Designing a minibinder against a bacterial hemerythrin

A tryptophan near the end of the chain is the most distinctive residue of this site on a bacterial hemerythrin. It sits beside a phenylalanine on a mostly helical surface that mixes hydrocarbon and charged side chains. The starting binder has 66 residues and lays two helices across that surface. Every structure and outcome here is a computed prediction, with no affinity measurement behind it.

Target sequence: MSRFIEWSNELSVGIEEIDAQHQVLVDLLNQVHEAIQQRRTTEVTNDIIDRLEEYTRVHFAVEESLMRILHYPGYKRHKEEHEKLIAQLAELRAKMEAGKASISFELAHFLKVWLTKHIMEVDQHYVAHFLAQGIRPELDKDSRAKRFWWSLARTG

Starting binder: RRRRRRARLEELEAELEERLEQILEQPEKNGGDDPEQRREAVREAFRVFRKFFKLFARLLRRRRRR

In silico complex, binder last:
């Protein structure tokens, strides 16, 4: 069975811990799509979307905090992109609660397009700045950190 | 019970924000902005984020059945 989003090197931004966080988002979105395809209840699907939304908010806080620490010039515009996503997600979730199951596929598709485009086009700019500031691709060689993110990606 | 879970999430979010502001303040306290201090702040921020992701994941997972 093909994945809704297949992780590939094109989605890597070059910082291992950020890539791991993006992989968790991709995994959660694949879970949303699978739940819709399997005709799971609205309650089950919404629980997965709740997890995706909360993890997305925390992930955005990671990126925005790092941008502030490292004085990324594009911080304000990047934060505006994050705010737009959150607002659009809330709008689609409201439609889903009032509407038909087809809105669930619209929401999953929206998130797929947004996430992949944001990672491939927008996130690349701040990572280039981080690397120029001396941030290493393997931020910390501690295997504990690597195992932590891998466990989150597996369990979703 | 749902209000308690929502309140717990908000409490964690507020605690996370407080910890991040402390990290952001450290370079200013040293009277300047040193690249090594910024890199250390990044490492500390990731340690904080890993802690809070764990707590968020537990809270959301334990609330859900199946």
């Amino acid at each position: 069975m093909s994945r809704f989003i297949e992780w590939s090197n094109e989605l890597s931004v070059g910082i291992e811990e950020i890539d791991a966080q993006h992989q968790v988002l991709v995994d959660l979105l694949n879970q949303v799509h699978e739940a819709i395809q399997q005709r799971r209840t609205t309650e089950v699907t919404n629980d997965i979307i709740d997890r995706l939304e909360e993890y997305t908010r925390v992930h955005f806080a990671v990126e925005e905090s790092l941008m502030r620490i490292l004085h990324y010039p594009g911080y304000k515009r990047h934060k505006e992109e994050h705010e737009k996503l959150i607002a659009q997600l809330a709008e689609l979730r409201a439609k889903m609660e009032a509407g038909k199951a087809s809105i669930s596929f619209e929401l999953a598709h929206f998130l797929k397009v947004w996430l992949t485009k944001h990672i491939m086009e927008v996130d690349q700019h701040y990572v280039a700045h981080f690397l120029a500031q001396g941030i290493r691709p393997e931020l910390d060689k501690d295997s504990r950190a690597k195992r932590f993110w891998w466990s989150l990606a597996r369990t979703g | 019970r749902r209000r308690r879970r929502r309140a717990r999430l908000e409490e964690l979010e507020a605690e996370l924000e407080e910890r991040l502001e402390q990290i952001l303040e450290q370079p200013e306290k040293n009277g300047g902005d040193d690249p090594e201090q910024r890199r250390e702040a990044v490492r500390e921020a990731f340690r904080v984020f890993r802690k809070f992701f764990k707590l968020f994941a537990r809270l959301l997972r334990r609330r859900r059945r199946r």

Each variant is built on the running best, initially the starting binder, and compared with it. Mutations always refer to the binder.

The first variant, A41V with F46H, ranks far lower. In the second helix, A41 originally rests against target I69, and F46 against target E17, I18, V62, L66 and L139. The variant cannot be placed reliably. A polar ring may suit that largely greasy patch poorly, though the bulkier valine could also contribute.

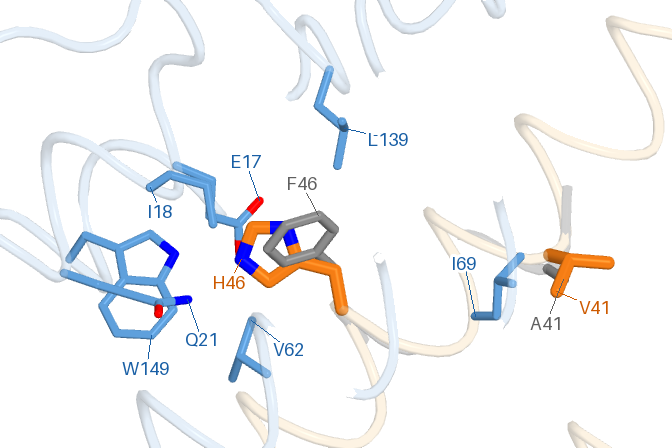
F46H and A41V overlaid on the earlier pose near target I18, V62 and I69, with old side chains gray, new ones orange and target residues blue. In every panel, a dashed line is a polar contact in that particular model; a bond that most other predictions lack is treated as absent in the text.

F56G leaves the ranking about the same and is not kept. The ring lies on target E54 and V58, whereas glycine makes no lasting contact. Either the ring adds little, or new hydrogen bonds from binder R38 and R39 to the target backbone compensate.

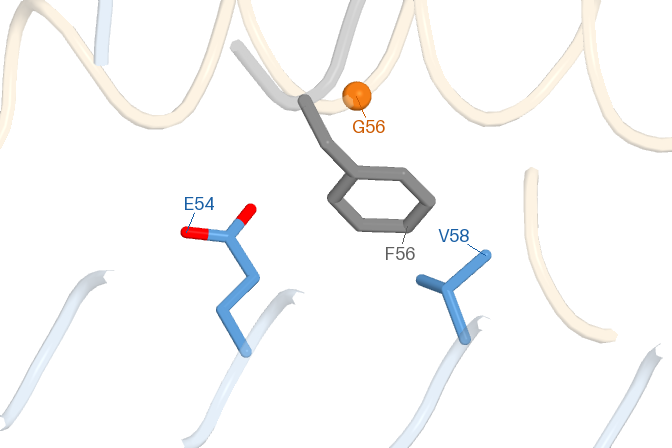
F56G beside target E54 and V58.

V42W with F46V is predicted to bind far worse. V42 normally nestles among target L66, I69, L70 and I135, a helical turn from F46. The variant's placement is uncertain, but crowding one hydrophobic spot while underfilling the next is a plausible cause.

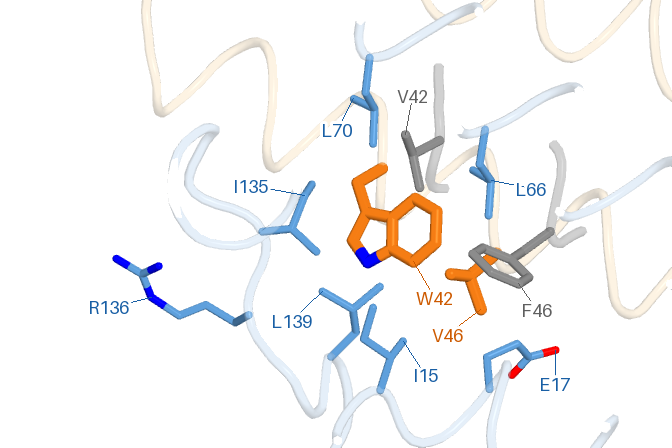
V42W and F46V near target E17, L66, L70 and I135.

L24W is expected to hurt. This leucine in the first helix touches target R68 and I69, and tryptophan reaches both plus S65. The extra contact brings no benefit, perhaps because a large, rigid ring fits awkwardly here.

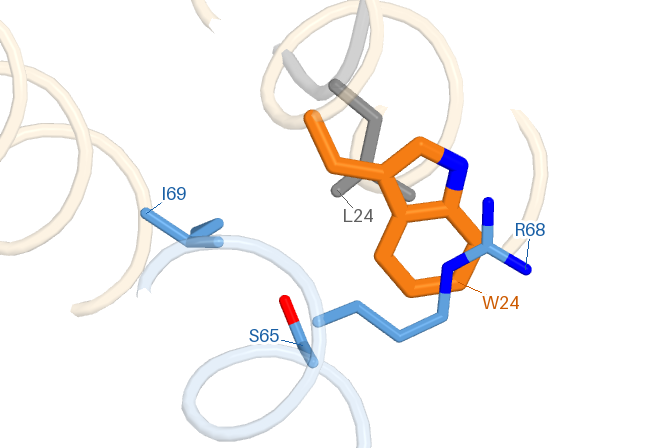
L24W against target S65, R68 and I69.

The calculation strongly disfavors V42Y with F53A and gives no dependable pose. Tyrosine adds bulk at the valine's hydrophobic spot, while alanine removes a ring that meets target Y55, V58, F148, W149 and L152. Either mutation could be responsible.

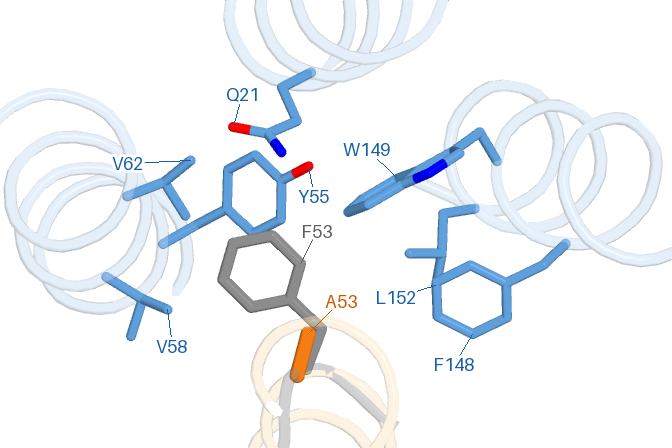
F53A overlaid on the earlier pose near target Y55, F148, W149 and L152.

E21Q with L24F ranks lower. Binder E21 forms a salt bridge with target R68, which neutral glutamine only grazes. Phenylalanine adds S65 to the leucine's contacts, as tryptophan does. The lost charge and the added bulk are both possible causes.

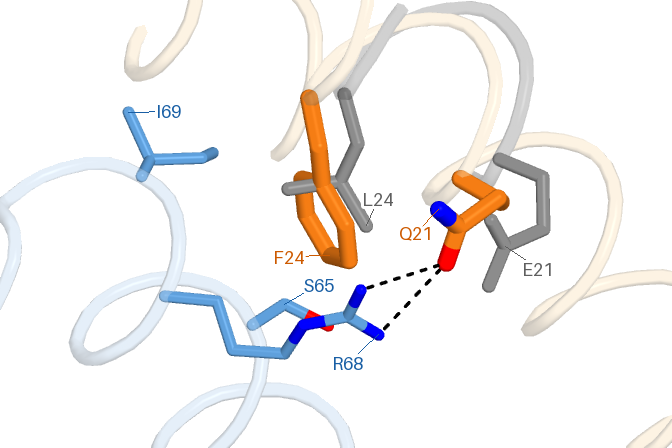
L24F and E21Q beside target S65, R68 and I69.

R39N is predicted to bind worse. Arginine hydrogen-bonds to the backbone of target Q133 and lies along G134 and I135. The shorter asparagine bonds to the backbone of G134 and R136 instead, and binder R38 and A41 lose touch with target I69. That lost packing may outweigh the new bonds.

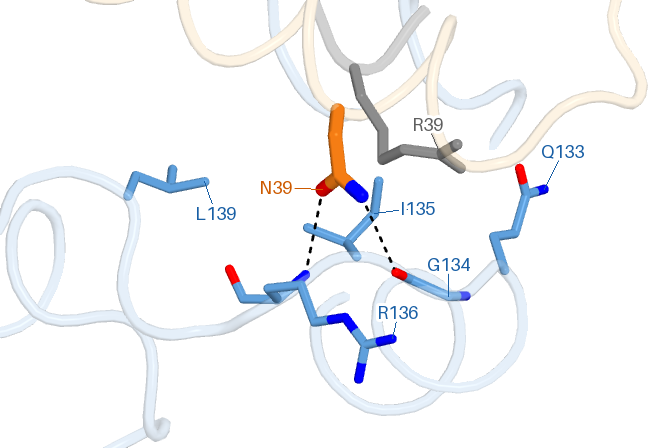
R39N beside target Q133, G134, I135 and R136.

L20T with L60D makes little difference to the ranking and is set aside. Threonine turns the leucine's contact with target S65 into a hydrogen bond and reaches R68 and I69. Aspartate gives up packing on target E54 but forms a salt bridge with R51. The binder shifts and loses other contacts, so gains and losses may cancel.

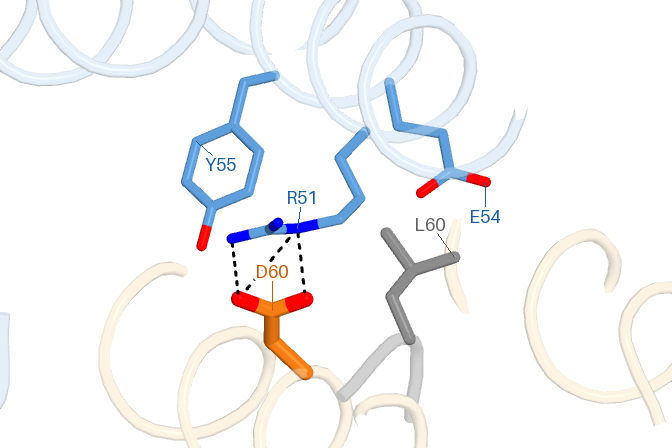
L60D near target R51, E54 and Y55.

R50F with F56Y ranks far lower, and its position on the target is doubtful. Binder R50 pairs with target E17 and stretches along A145, F148 and W149. Phenylalanine cannot supply that charge. Since position 56 tolerates even glycine, losing the arginine is the likelier cause, although the tyrosine is not tested alone.

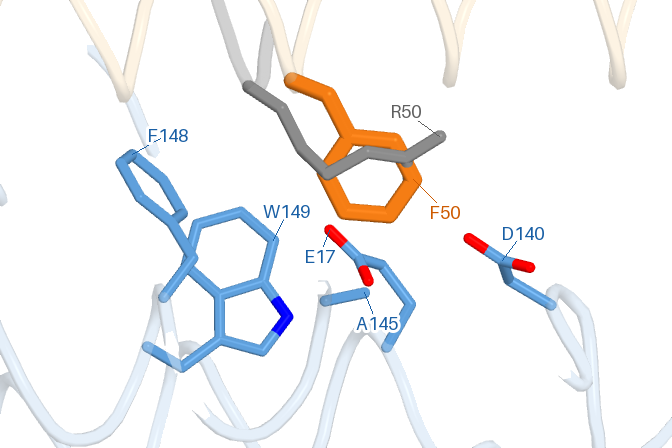
R50F near target E17, F148 and W149.

L24V with F49V is predicted to bind better and becomes the running best. Binder V24 touches target S65, R68 and I69, as the rings there do, but with much less bulk. Position 49 gives up target A61 and S65 and keeps V62, while binder F52 gains target V58. Smaller side chains may let the helices settle more comfortably, but neither mutation can be credited alone.

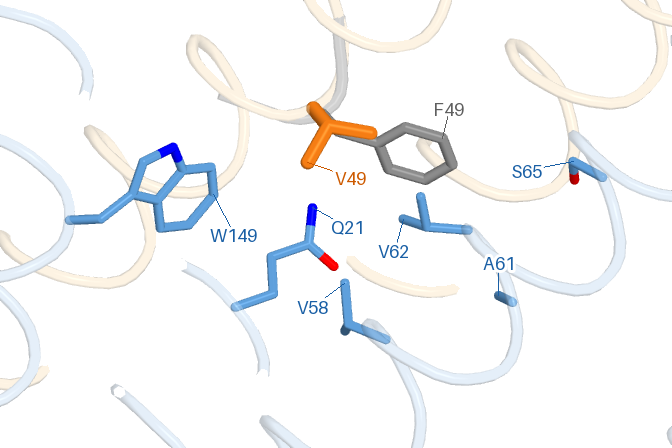
F49V near target A61, V62 and S65.

V42H with F53S is heavily disfavored, and the binder moves. Histidine keeps target L70 and hydrogen-bonds to the Q133 backbone, but loses L66, I69 and I135. Serine bonds to target Q21 and retains only W149 of the ring's partners. These polar contacts seem a poor trade for hydrophobic packing.

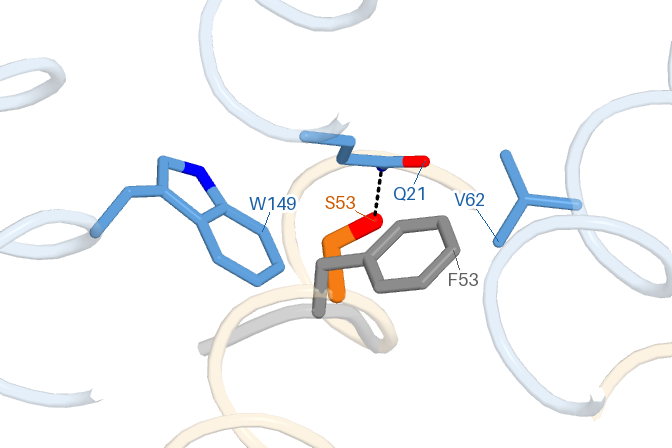
F53S near target Q21, V62 and W149, with the old binder overlaid on the new pose.

E13L with F53H ranks lower. Leucine removes a negative charge near target E54, keeps V58 and adds R57. Histidine hydrogen-bonds to target Y55 but lets go of V58, F148, W149 and L152. Leaving that hydrophobic cluster probably costs more than any relief from repulsion.

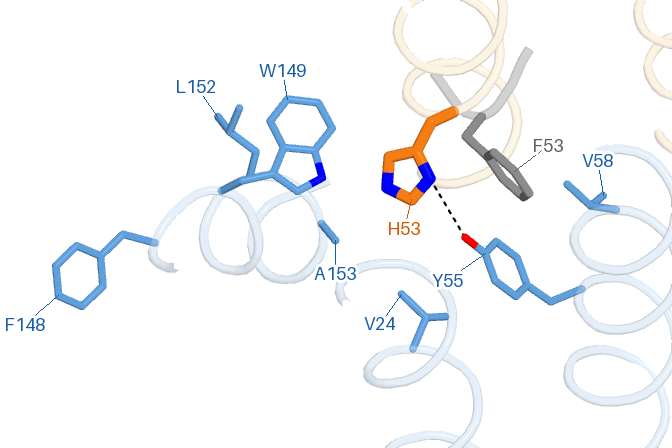
F53H near target Y55, F148, W149 and L152.

V49H is expected to help and becomes the running best. Valine touches only target V62, while histidine also reaches W149 and hydrogen-bonds to Q21. A compact polar ring appears to suit this meeting of greasy and polar groups, offering a bond that neither valine nor the original phenylalanine can make.

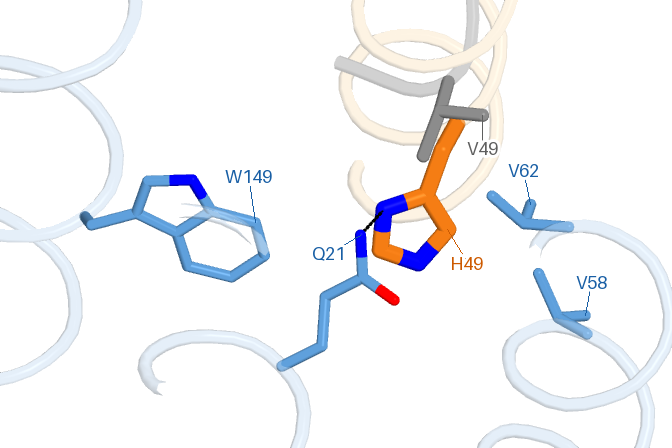
V49H among target Q21, V62 and W149.

With E21D the ranking hardly moves, and glutamate stays. Aspartate preserves the salt bridge to target R68, suggesting that either acid has enough reach.

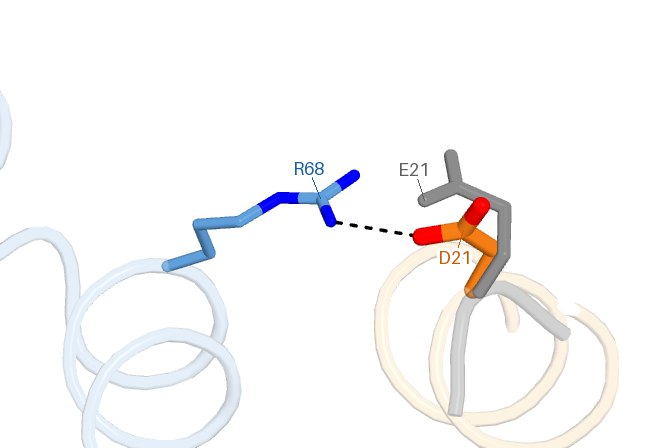
E21D facing target R68.

The calculation favors E13R with A45V, making it the new running best. Arginine replaces a like-charge approach to target E54 with a salt bridge and lies along V58 and R57, despite the latter's positive charge. Valine rests on target L66, which alanine only brushes. Binder R2 also gains a salt bridge to target D50, while H49 loses its bond to Q21. Charge pairing and fuller packing could both contribute.

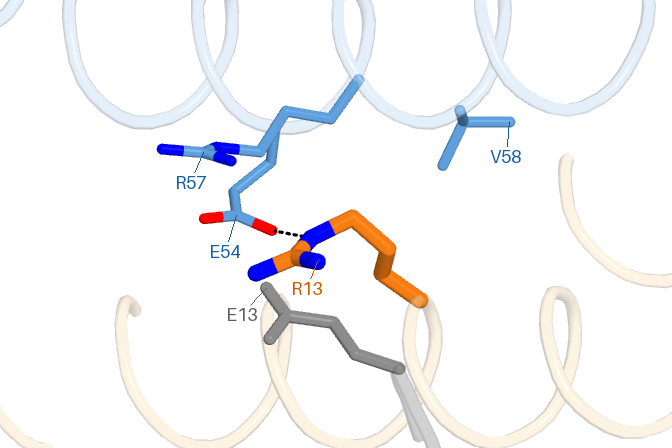
E13R beside target E54, R57 and V58.

F53Y ranks about level and is not adopted. Both rings meet target V24, Y55, F148, W149 and L152, so the hydroxyl seems to be tolerated without adding anything.

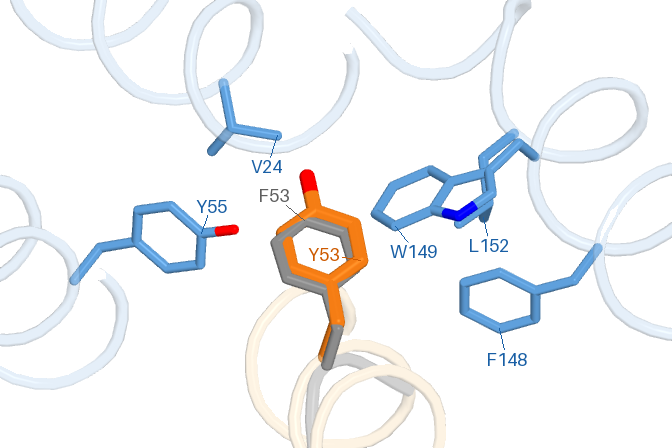
F53Y among target V24, Y55, F148, W149 and L152.

R38K together with F53Y also leaves predicted binding essentially unchanged, and neither is kept. Lysine trades the arginine's contact with target I69 for L70 and a hydrogen bond to Q133, apparently an even exchange. Tyrosine again retains the phenylalanine's partners.

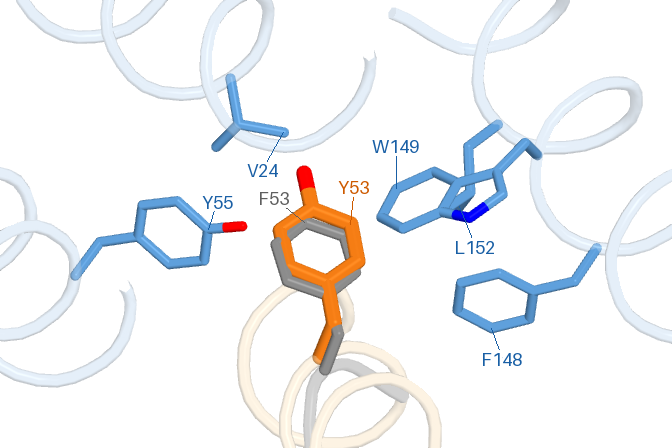
F53Y, from the variant with R38K, near target Y55, F148 and W149.

R66L has no appreciable effect on the ranking and is dropped. The binder's terminal arginine has no persistent target contact, and leucine only skims target R40, so this position probably contributes little.

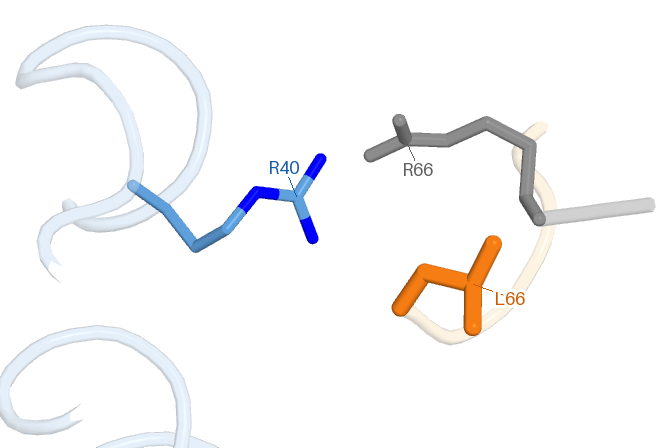
R66L near target R40, with the old binder overlaid on the new pose.

The best design overall carries E13R, L24V, A45V and F49H, the last reached by way of valine. It is predicted to bind far better than the start, with a confidently modelled interface.

Final binder: RRRRRRARLEELRAELEERLEQIVEQPEKNGGDDPEQRREAVREVFRVHRKFFKLFARLLRRRRRR

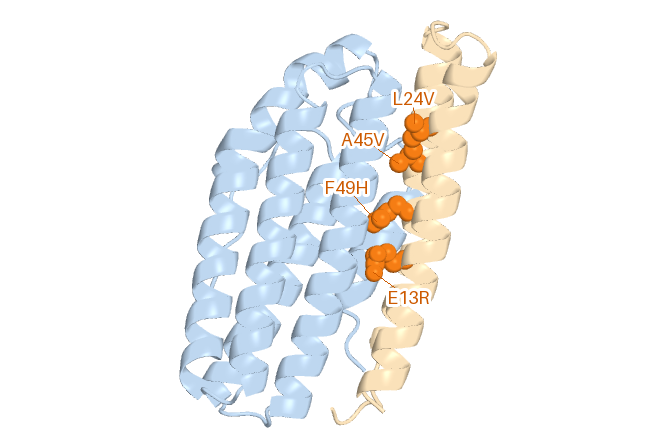
The final complex, with the target pale blue, the binder pale orange and side chains that differ from the start as orange spheres.

The predictions favor a binder whose second helix covers the target's hydrophobic patches with well-sized side chains. That means valines at 42 and 45 against target L66, phenylalanine at 46 against I18 and L66, and phenylalanine or tyrosine at 53 against Y55, F148, W149 and L152. Position 49 suits histidine, which in the final model packs on target Q21, V62 and W149 and hydrogen-bonds to Y55. In the first helix, a compact residue at 24 fares best beside target I69.

Around this core, the favored design matches charges: arginine at 13 for target E54, arginine at 50 for target E17, and either acid at 21 for target R68. Positions 56 and 66 look less demanding. The calculations argue against large rings at 24, asparagine in place of arginine at 39, rings at 42, and smaller or more polar replacements at 46 and 53 that give up the phenyl ring. The evidence against those last three comes only from paired mutations, so it is less certain for any single position.